Researcher: The target is a bacterial molybdopterin adenylyltransferase, with this sequence: MSAAPLVGVLTISDRCSRGEAVDTSGPALIELAREKLGARTLPLACVPDEVEQIAARLRAFAAADPAPDLVLTTGGTGLAPRDVTPEATLGVIERRHSGLSELIRRRCYDKTPRAYLSRGEAGTIGRTLVVNLPGSTRGAVESLEALIDILPHAIETLRGEVQDDGRPDAQSRTGKVVRHADTQAKE

The starting design is an 86-residue minibinder: MSKEEKRKKAIKELIKLQEKLEEKAKKENPDMLYVIIFYKGKVFFFEIPISLKEYVENYKKNQKKHFEEYSDKELEEYIRALRESL

Folding the sequences together gives this model.
Amino acid sequence: MSAAPLVGVLTISDRCSRGEAVDTSGPALIELAREKLGARTLPLACVPDEVEQIAARLRAFAAADPAPDLVLTTGGTGLAPRDVTPEATLGVIERRHSGLSELIRRRCYDKTPRAYLSRGEAGTIGRTLVVNLPGSTRGAVESLEALIDILPHAIETLRGEVQDDGRPDAQSRTGKVVRHADTQAKE
Amino acid sequence: MSKEEKRKKAIKELIKLQEKLEEKAKKENPDMLYVIIFYKGKVFFFEIPISLKEYVENYKKNQKKHFEEYSDKELEEYIRALRESL
């Protein structure tokens, strides 16, 4: 049985650093991840709309021990001059997963055509899946809801195929084999 | 004590507990600053790099203005949530 997903949330907002509005999108994403994914969650993180600070924080998530399975960003995905989250994300991901971002836009379009103004990206850094979400609380929640049905499988795939595809896990470097309790009978 | 005085006392208590919790978290991770976010009767940690100290100071200044907008029930709920987190 897979462990519960570990989820981080990064709010990208100059306004967050100034406190001019209470950030409600980060908490709402945490609550939804706990409810719908059974997730464990890291403390909320916040950075201003600056490429290098966004990139550094995403790398810090991916380098953590344990690293989160999923990092959701909220903010900086639109057309405003300071909206740079997609560019920062593209600068740190190793493998782009544009299909996730397209699925968000497609499924959220039924609620508002403005979903297609999002420039959000998605991709992986090591074992961490990064997904850009809009900055508004409603947009962020609807976007995560749009992925709920596929995220568990995506996370299991990222965990299991990296560990089980003929490569030694960390314990196998010492010659040990880590077995799950539900090891299948041999044929 | 008047309703207004009780409300001012509650806001001061909220700020006191918030700062105490933020300091506790900072001791555990000195490279970061922490701000408490209040949402739907719960509290959440915002973890912010220490290089952004000026933004945190501005954030907390503006956040205090929002405390004046909380209902008496919200103030009570948040104070309870802060005490439970300490």
């Amino acid at each position: 049985m897979s462990a519960a997903p570990l989820v981080g949330v990064l709010t990208i907002s100059d306004r967050c650093s100034r406190g001019e509005a209470v950030d409600t999108s980060g908490p709402a994403l945490i609550e939804l991840a706990r409810e719908k994914l059974g997730a464990r969650t890291l403390p909320l993180a916040c950075v201003p709309d600056e490429v290098e600070q966004i990139a550094a924080r995403l790398r810090a998530f991916a380098a953590a021990d344990p690293a989160p399975d999923l990092v959701l960003t909220t903010g900086g995905t639109g057309l405003a001059p300071r909206d740079v989250t997609p560019e920062a994300t593209l600068g740190v991901i190793e493998r782009r997963h544009s299909g996730l971002s397209e699925l968000i836009r497609r499924r959220c379009y039924d609620k508002t055509p403005r979903a297609y103004l999002s420039r959000g990206e998605a991709g992986t850094i090591g074992r961490t899946l990064v997904v850009n979400l809009p900055g508004s609380t409603r947009g962020a929640v609807e976007s995560l809801e749009a992925l709920i049905d596929i995220l568990p499988h995506a996370i299991e795939t990222l965990r299991g195929e990296v560990q089980d595809d003929g490569r030694p896990d960390a314990q196998s470097r010492t010659g040990k084999v880590v077995r799950h309790a539900d090891t299948q009978a041999k044929e | 004590m008047s309703k207004e005085e009780k409300r001012k006392k509650a806001i001061k208590e909220l700020i006191k507990l918030q700062e105490k919790l933020e300091e506790k978290a900072k001791k555990e991770n000195p490279d970061m600053l922490y701000v408490i976010i209040f949402y739907k009767g719960k509290v959440f940690f915002f973890e912010i790099p220490i290089s952004l100290k000026e933004y945190v100071e501005n954030y907390k200044k503006n956040q205090k203005k929002h405390f004046e907008e909380y209902s008496d029930k919200e103030l009570e709920e948040y104070i309870r949530a802060l005490r439970e987190s300490l």

How does it sit on the target?

Modeller: Every structure and binding outcome here comes from computation rather than measurement. The binder's second strand pairs with a target strand, with binder Phe45 and Glu47 making backbone hydrogen bonds to target Leu44. Binder Phe46 lies against that strand, while binder Tyr39 and Phe44 cover the target helix around Pro27. Salt bridges join binder Lys42 to target Glu31 and binder Glu47 to target Arg57. From the binder's second helix, Tyr59, Asn62 and His66 meet the target between Arg18 and Val22, where a helix ends in a loop.

Researcher: What does His66Val do in the binder's second helix?

Modeller: It brings a large predicted loss. The histidine rests against target Val22, whereas the valine variant has no reliable bound arrangement. Valine may be too short to replace the ring, and its branching generally suits helices poorly.

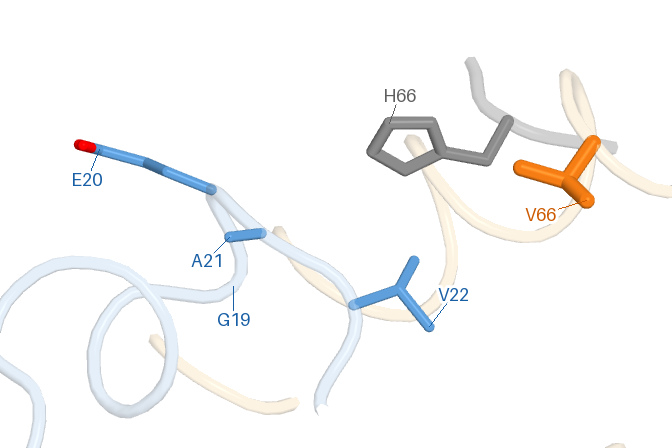
His66Val, with the old side chain in gray, the new one in orange, and target Gly19, Glu20, Ala21 and Val22 in blue. The close-ups each come from a single predicted structure, whose polar contacts are dashed; only those that persist from model to model count as bonds in the text.

Researcher: And Tyr39Asn, in the first strand?

Modeller: The predicted effect is strongly negative. Tyrosine covers target Thr24, Pro27 and Ala28, and with asparagine the binder's placement becomes uncertain. A small polar amide probably cannot replace a broad ring against this helix.

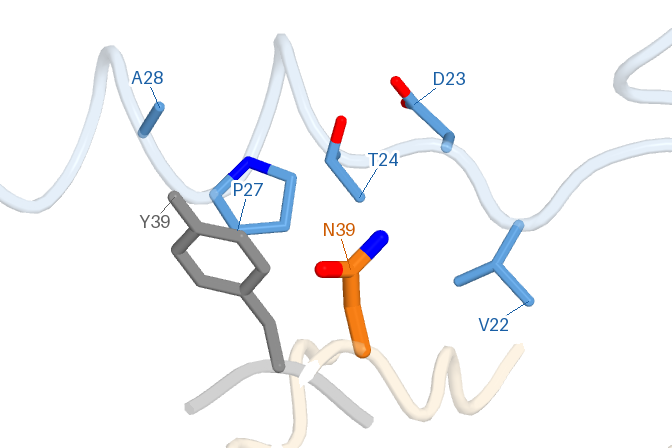
Tyr39Asn overlaid on the parent's pose, beside target Thr24, Pro27 and Ala28.

Researcher: How does Phe45Leu fare in the second strand?

Modeller: It is predicted to be highly deleterious. Phenylalanine bonds to target Leu44 through its backbone, which leucine could also do, yet the variant does not dock convincingly. That contact leaves the loss unexplained, though the ring might help hold the strand in position.

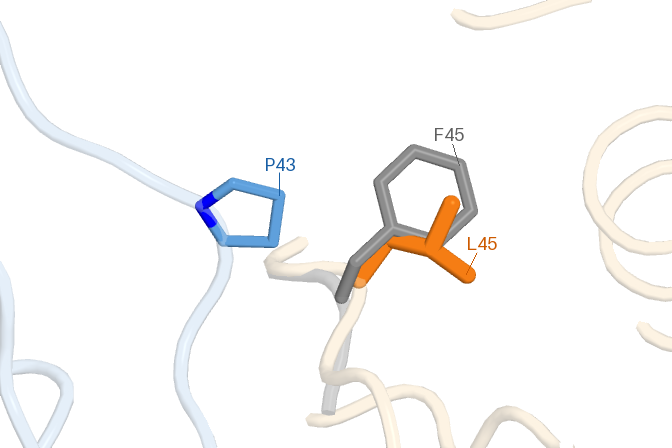
Phe45Leu superimposed on the parent's pose, near target Pro43.

Researcher: What about Leu52Tyr, in a binder loop?

Modeller: That is a predicted loss, so the starting design remains the parent. Leucine has no consistent contact with the target, and the tyrosine variant cannot be placed reliably. No lost contact at this position accounts for it.

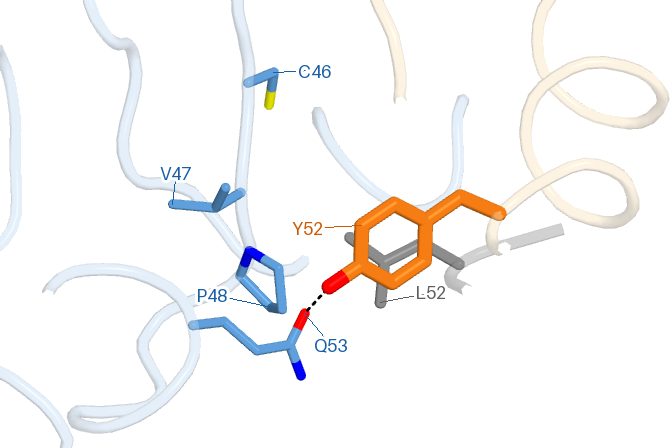
Leu52Tyr with target Cys46, Val47, Pro48 and Gln53.

Researcher: What happens with His66Phe?

Modeller: The predicted effect is positive, and this variant becomes the parent. Phenylalanine keeps the contact with target Val22, although binder Asn62 loses its hydrogen bond to the backbone of target Arg18. Taken with the valine result, this suggests that the site favors a ring, and that a nonpolar one better matches the target's hydrophobic side chain.

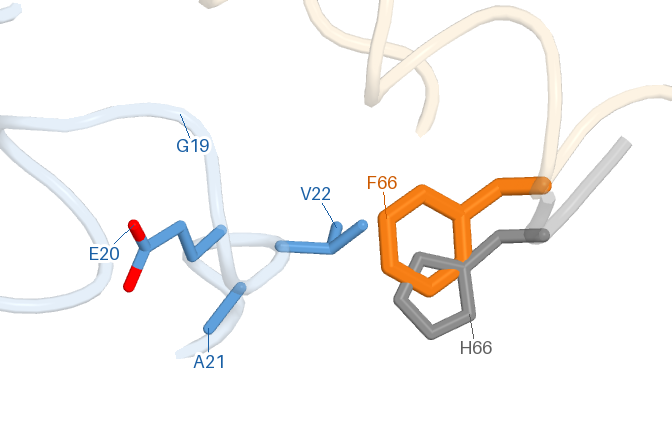
His66Phe beside the target loop from Gly19 to Val22.

Researcher: How does Phe44His, in the second strand, compare with that parent?

Modeller: It is predicted to be deleterious. Phenylalanine sits against target Pro27, Ile30 and Glu31. Histidine keeps these, touches target Leu44 and hydrogen-bonds to Glu31, while binder Asn58 loses its bond to the backbone of target Arg18. The new bond may not repay the cost of burying a polar ring in a largely hydrophobic patch.

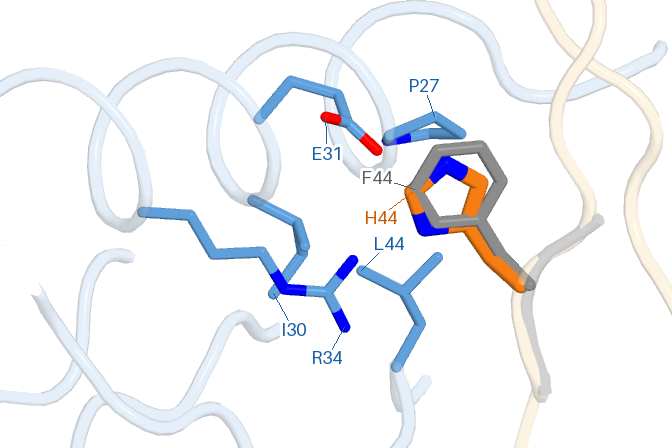
Phe44His among target Pro27, Ile30, Glu31, Arg34 and Leu44.

Researcher: And Asn62Arg, in the second helix?

Modeller: A large loss is predicted. In the parent, asparagine lies against target Gly19 and hydrogen-bonds to its backbone. Arginine leaves the binding mode unresolved, perhaps because a long, charged side chain cannot fit where a compact amide meets the loop.

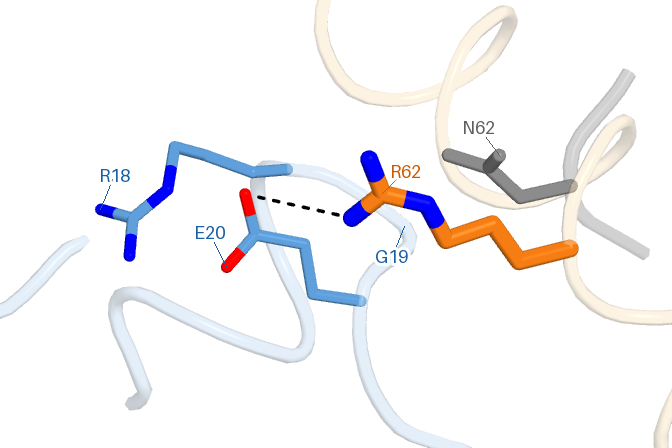
Asn62Arg with target Arg18, Gly19 and Glu20.

Researcher: What does Tyr59Thr do, a turn earlier in that helix?

Modeller: Its predicted effect is sharply negative. Tyrosine rests on target Gly19, and the threonine variant finds no dependable position. Glycine leaves the backbone open to a flat ring, and threonine is probably too short to cover it.

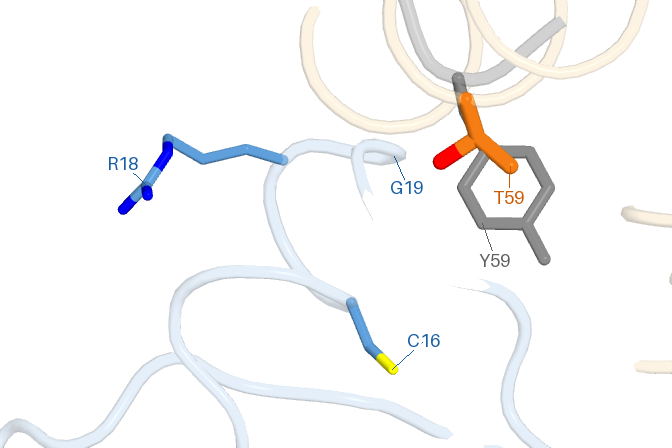
Tyr59Thr laid over the parent's pose, with target Cys16, Arg18 and Gly19.

Researcher: Back in the binder loop, what about Leu52Lys?

Modeller: This gives a predicted gain and is carried forward with His66Phe. Neither leucine nor lysine touches the target consistently. Elsewhere, binder Phe45 now meets target Pro43, binder Asn58 replaces Asn62 against target Gly19, and binder Tyr59 hydrogen-bonds to the backbone of target Cys16. The benefit seems indirect: lysine may suit this loop better than the more hydrophobic leucine or tyrosine.

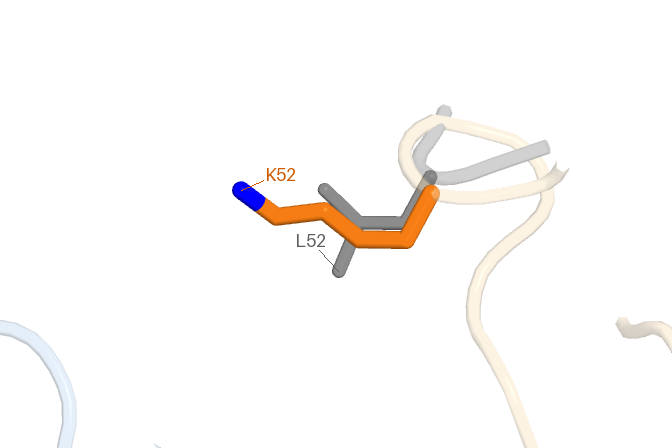
Leu52Lys, with no target residue near enough to be shown.

Researcher: How does Tyr55Trp fare in the second helix?

Modeller: The predicted effect is negative. Tyrosine contacts target Ser17 and Arg18. Tryptophan extends this to Cys16 and Gly19 and hydrogen-bonds to the backbones of Cys16 and Ser17. However, binder Asn58 loses its contact with target Gly19, and binder Tyr59 its bond to target Cys16. The larger ring may make its contacts at its neighbors' expense.

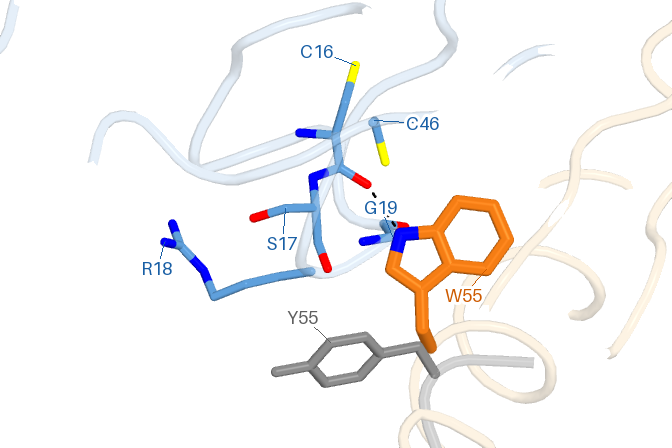
Tyr55Trp with target Cys16, Ser17, Arg18, Gly19 and Cys46.

Researcher: And Asn58Glu, in the same helix?

Modeller: It is predicted to be beneficial and joins the parent. Asparagine touches target Gly19 and bonds to the backbone of target Arg18. Glutamate gives up both and sits near target Glu20, a like charge, so its own contacts do not explain the gain. Shifts nearby might: binder Asn62 now bonds to the Arg18 backbone and touches Gly19, and binder Phe66 reaches Glu20. Against that, binder Phe45, Phe46 and Tyr55 lose contact with target Pro43, Leu44 and Arg18, respectively.

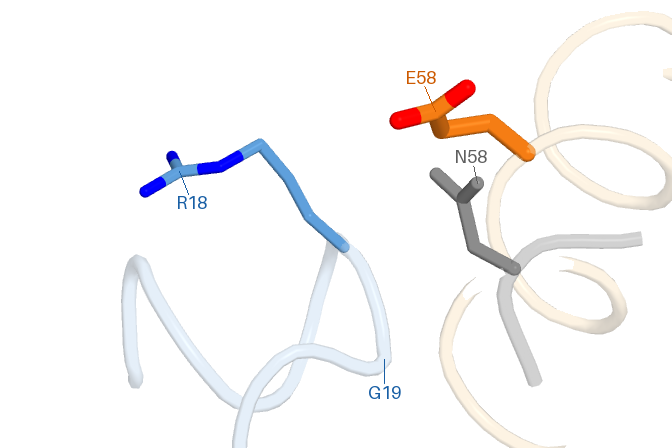
Asn58Glu beside target Arg18 and Gly19.

Researcher: What does Phe44His do in this parent?

Modeller: It is again a predicted loss. Both rings contact target Pro27, Ile30, Glu31 and Leu44, and histidine adds a hydrogen bond to Glu31. The same outcome in a different parent supports the inference that hydrophobic character matters more here than that bond.

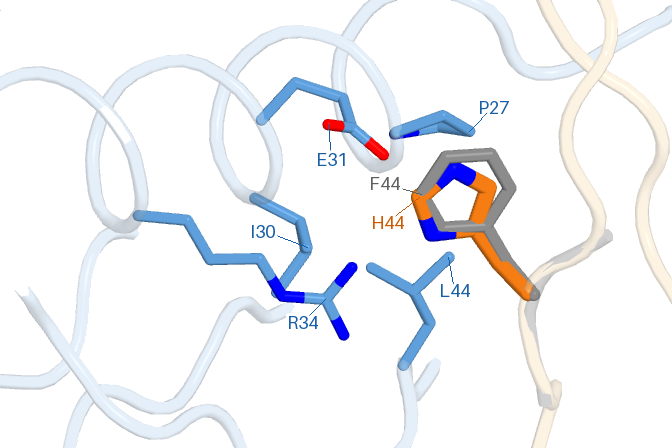
Phe44His with target Pro27, Ile30, Glu31, Arg34 and Leu44.

Researcher: And Phe44Ser?

Modeller: Serine is predicted to be severely deleterious. Phenylalanine spans the target helix and target Leu44, and without it no trustworthy complex emerges. Histidine at least retains a ring, whereas serine is both polar and small, which may explain the larger loss.

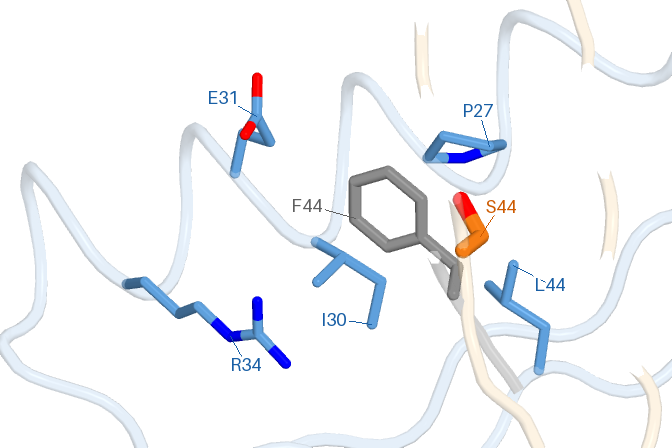
Phe44Ser overlaid on the parent's pose, among target Pro27, Ile30, Glu31 and Leu44.

Researcher: What happens with Tyr59Trp?

Modeller: There is a large predicted loss. Tryptophan lies on target Gly19 just as tyrosine does, so the contacts offer no explanation. Its greater bulk or the missing hydroxyl could be responsible.

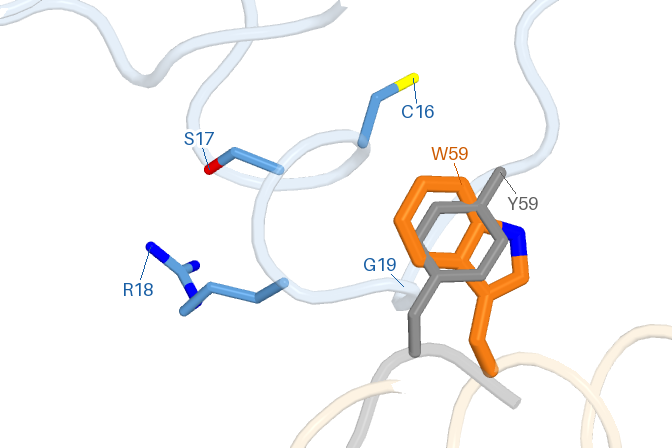
Tyr59Trp beside target Cys16, Ser17, Arg18 and Gly19.

Researcher: How about Glu58Trp?

Modeller: The predicted effect is strongly negative. It removes the like charge near target Glu20, but the binder can no longer be positioned with confidence. Since asparagine and glutamate are both accommodated, a bulky aromatic may crowd this approach to the loop.

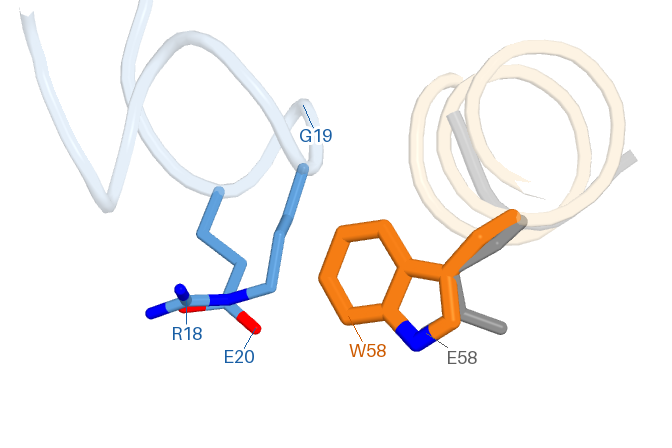
Glu58Trp superimposed on the parent's pose, with target Arg18, Gly19 and Glu20.

Researcher: And Tyr59Leu?

Modeller: It is predicted to be highly deleterious, leaving the parent unchanged. Leucine still touches target Gly19, but other contacts shift. Binder Phe46 replaces Phe44 against target Leu44, binder Tyr55 meets target Ser17, binder Asn62 switches its backbone partner from target Arg18 to Gly19, and binder Glu58 is no longer near target Glu20. With threonine and tryptophan also disfavored, the site appears to need tyrosine's particular shape, its hydroxyl, or both.

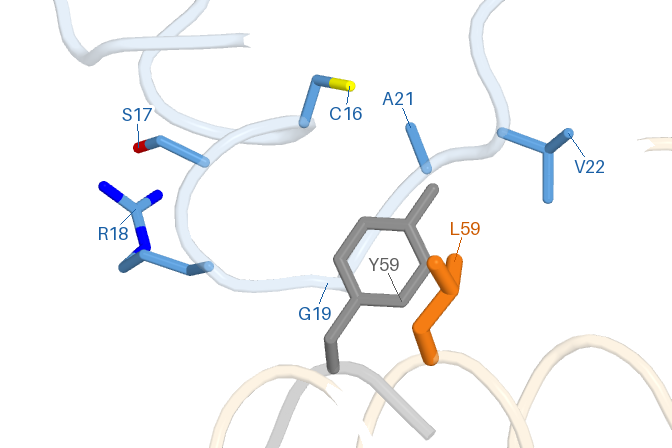
Tyr59Leu with target Cys16 through Gly19, Ala21 and Val22.

Researcher: Which design ranks best overall?

Modeller: The one carrying Leu52Lys/Asn58Glu/His66Phe, with a large predicted gain over the start and a confidently modelled interface. Its sequence is: MSKEEKRKKAIKELIKLQEKLEEKAKKENPDMLYVIIFYKGKVFFFEIPISKKEYVEEYKKNQKKFFEEYSDKELEEYIRALRESL

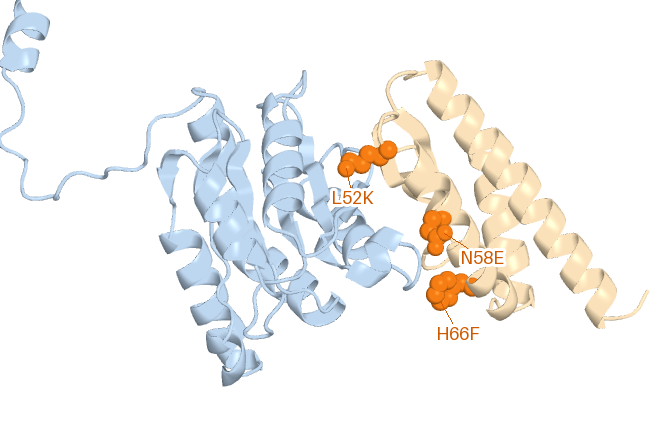
The whole final complex, with the target in pale blue, the binder in pale orange, and the side chains that differ from the start as orange spheres.

Researcher: What does this target want from a binder?

Modeller: The predictions favor a strand paired with target Leu44 through the backbones of binder Phe45 and Glu47, with phenylalanine preferred to leucine at 45. The best design also keeps binder Phe46 against that strand and the salt bridges from binder Lys42 and Glu47, though no variant tests them. Over the target helix around Pro27, binder Tyr39 and Phe44 are favored over smaller or more polar replacements.

Along the target loop, the predictions favor binder tyrosine at 59, a compact asparagine at 62 that can bond to the backbone, and phenylalanine at 66 against target Val22. Binder Lys52 and Glu58 are preferred too, probably for indirect reasons. The predictions argue against removing the interface rings, placing arginine at 62 or tyrosine at 52, and introducing tryptophan at 55, 58 or 59, even where the larger side chain makes new contacts of its own.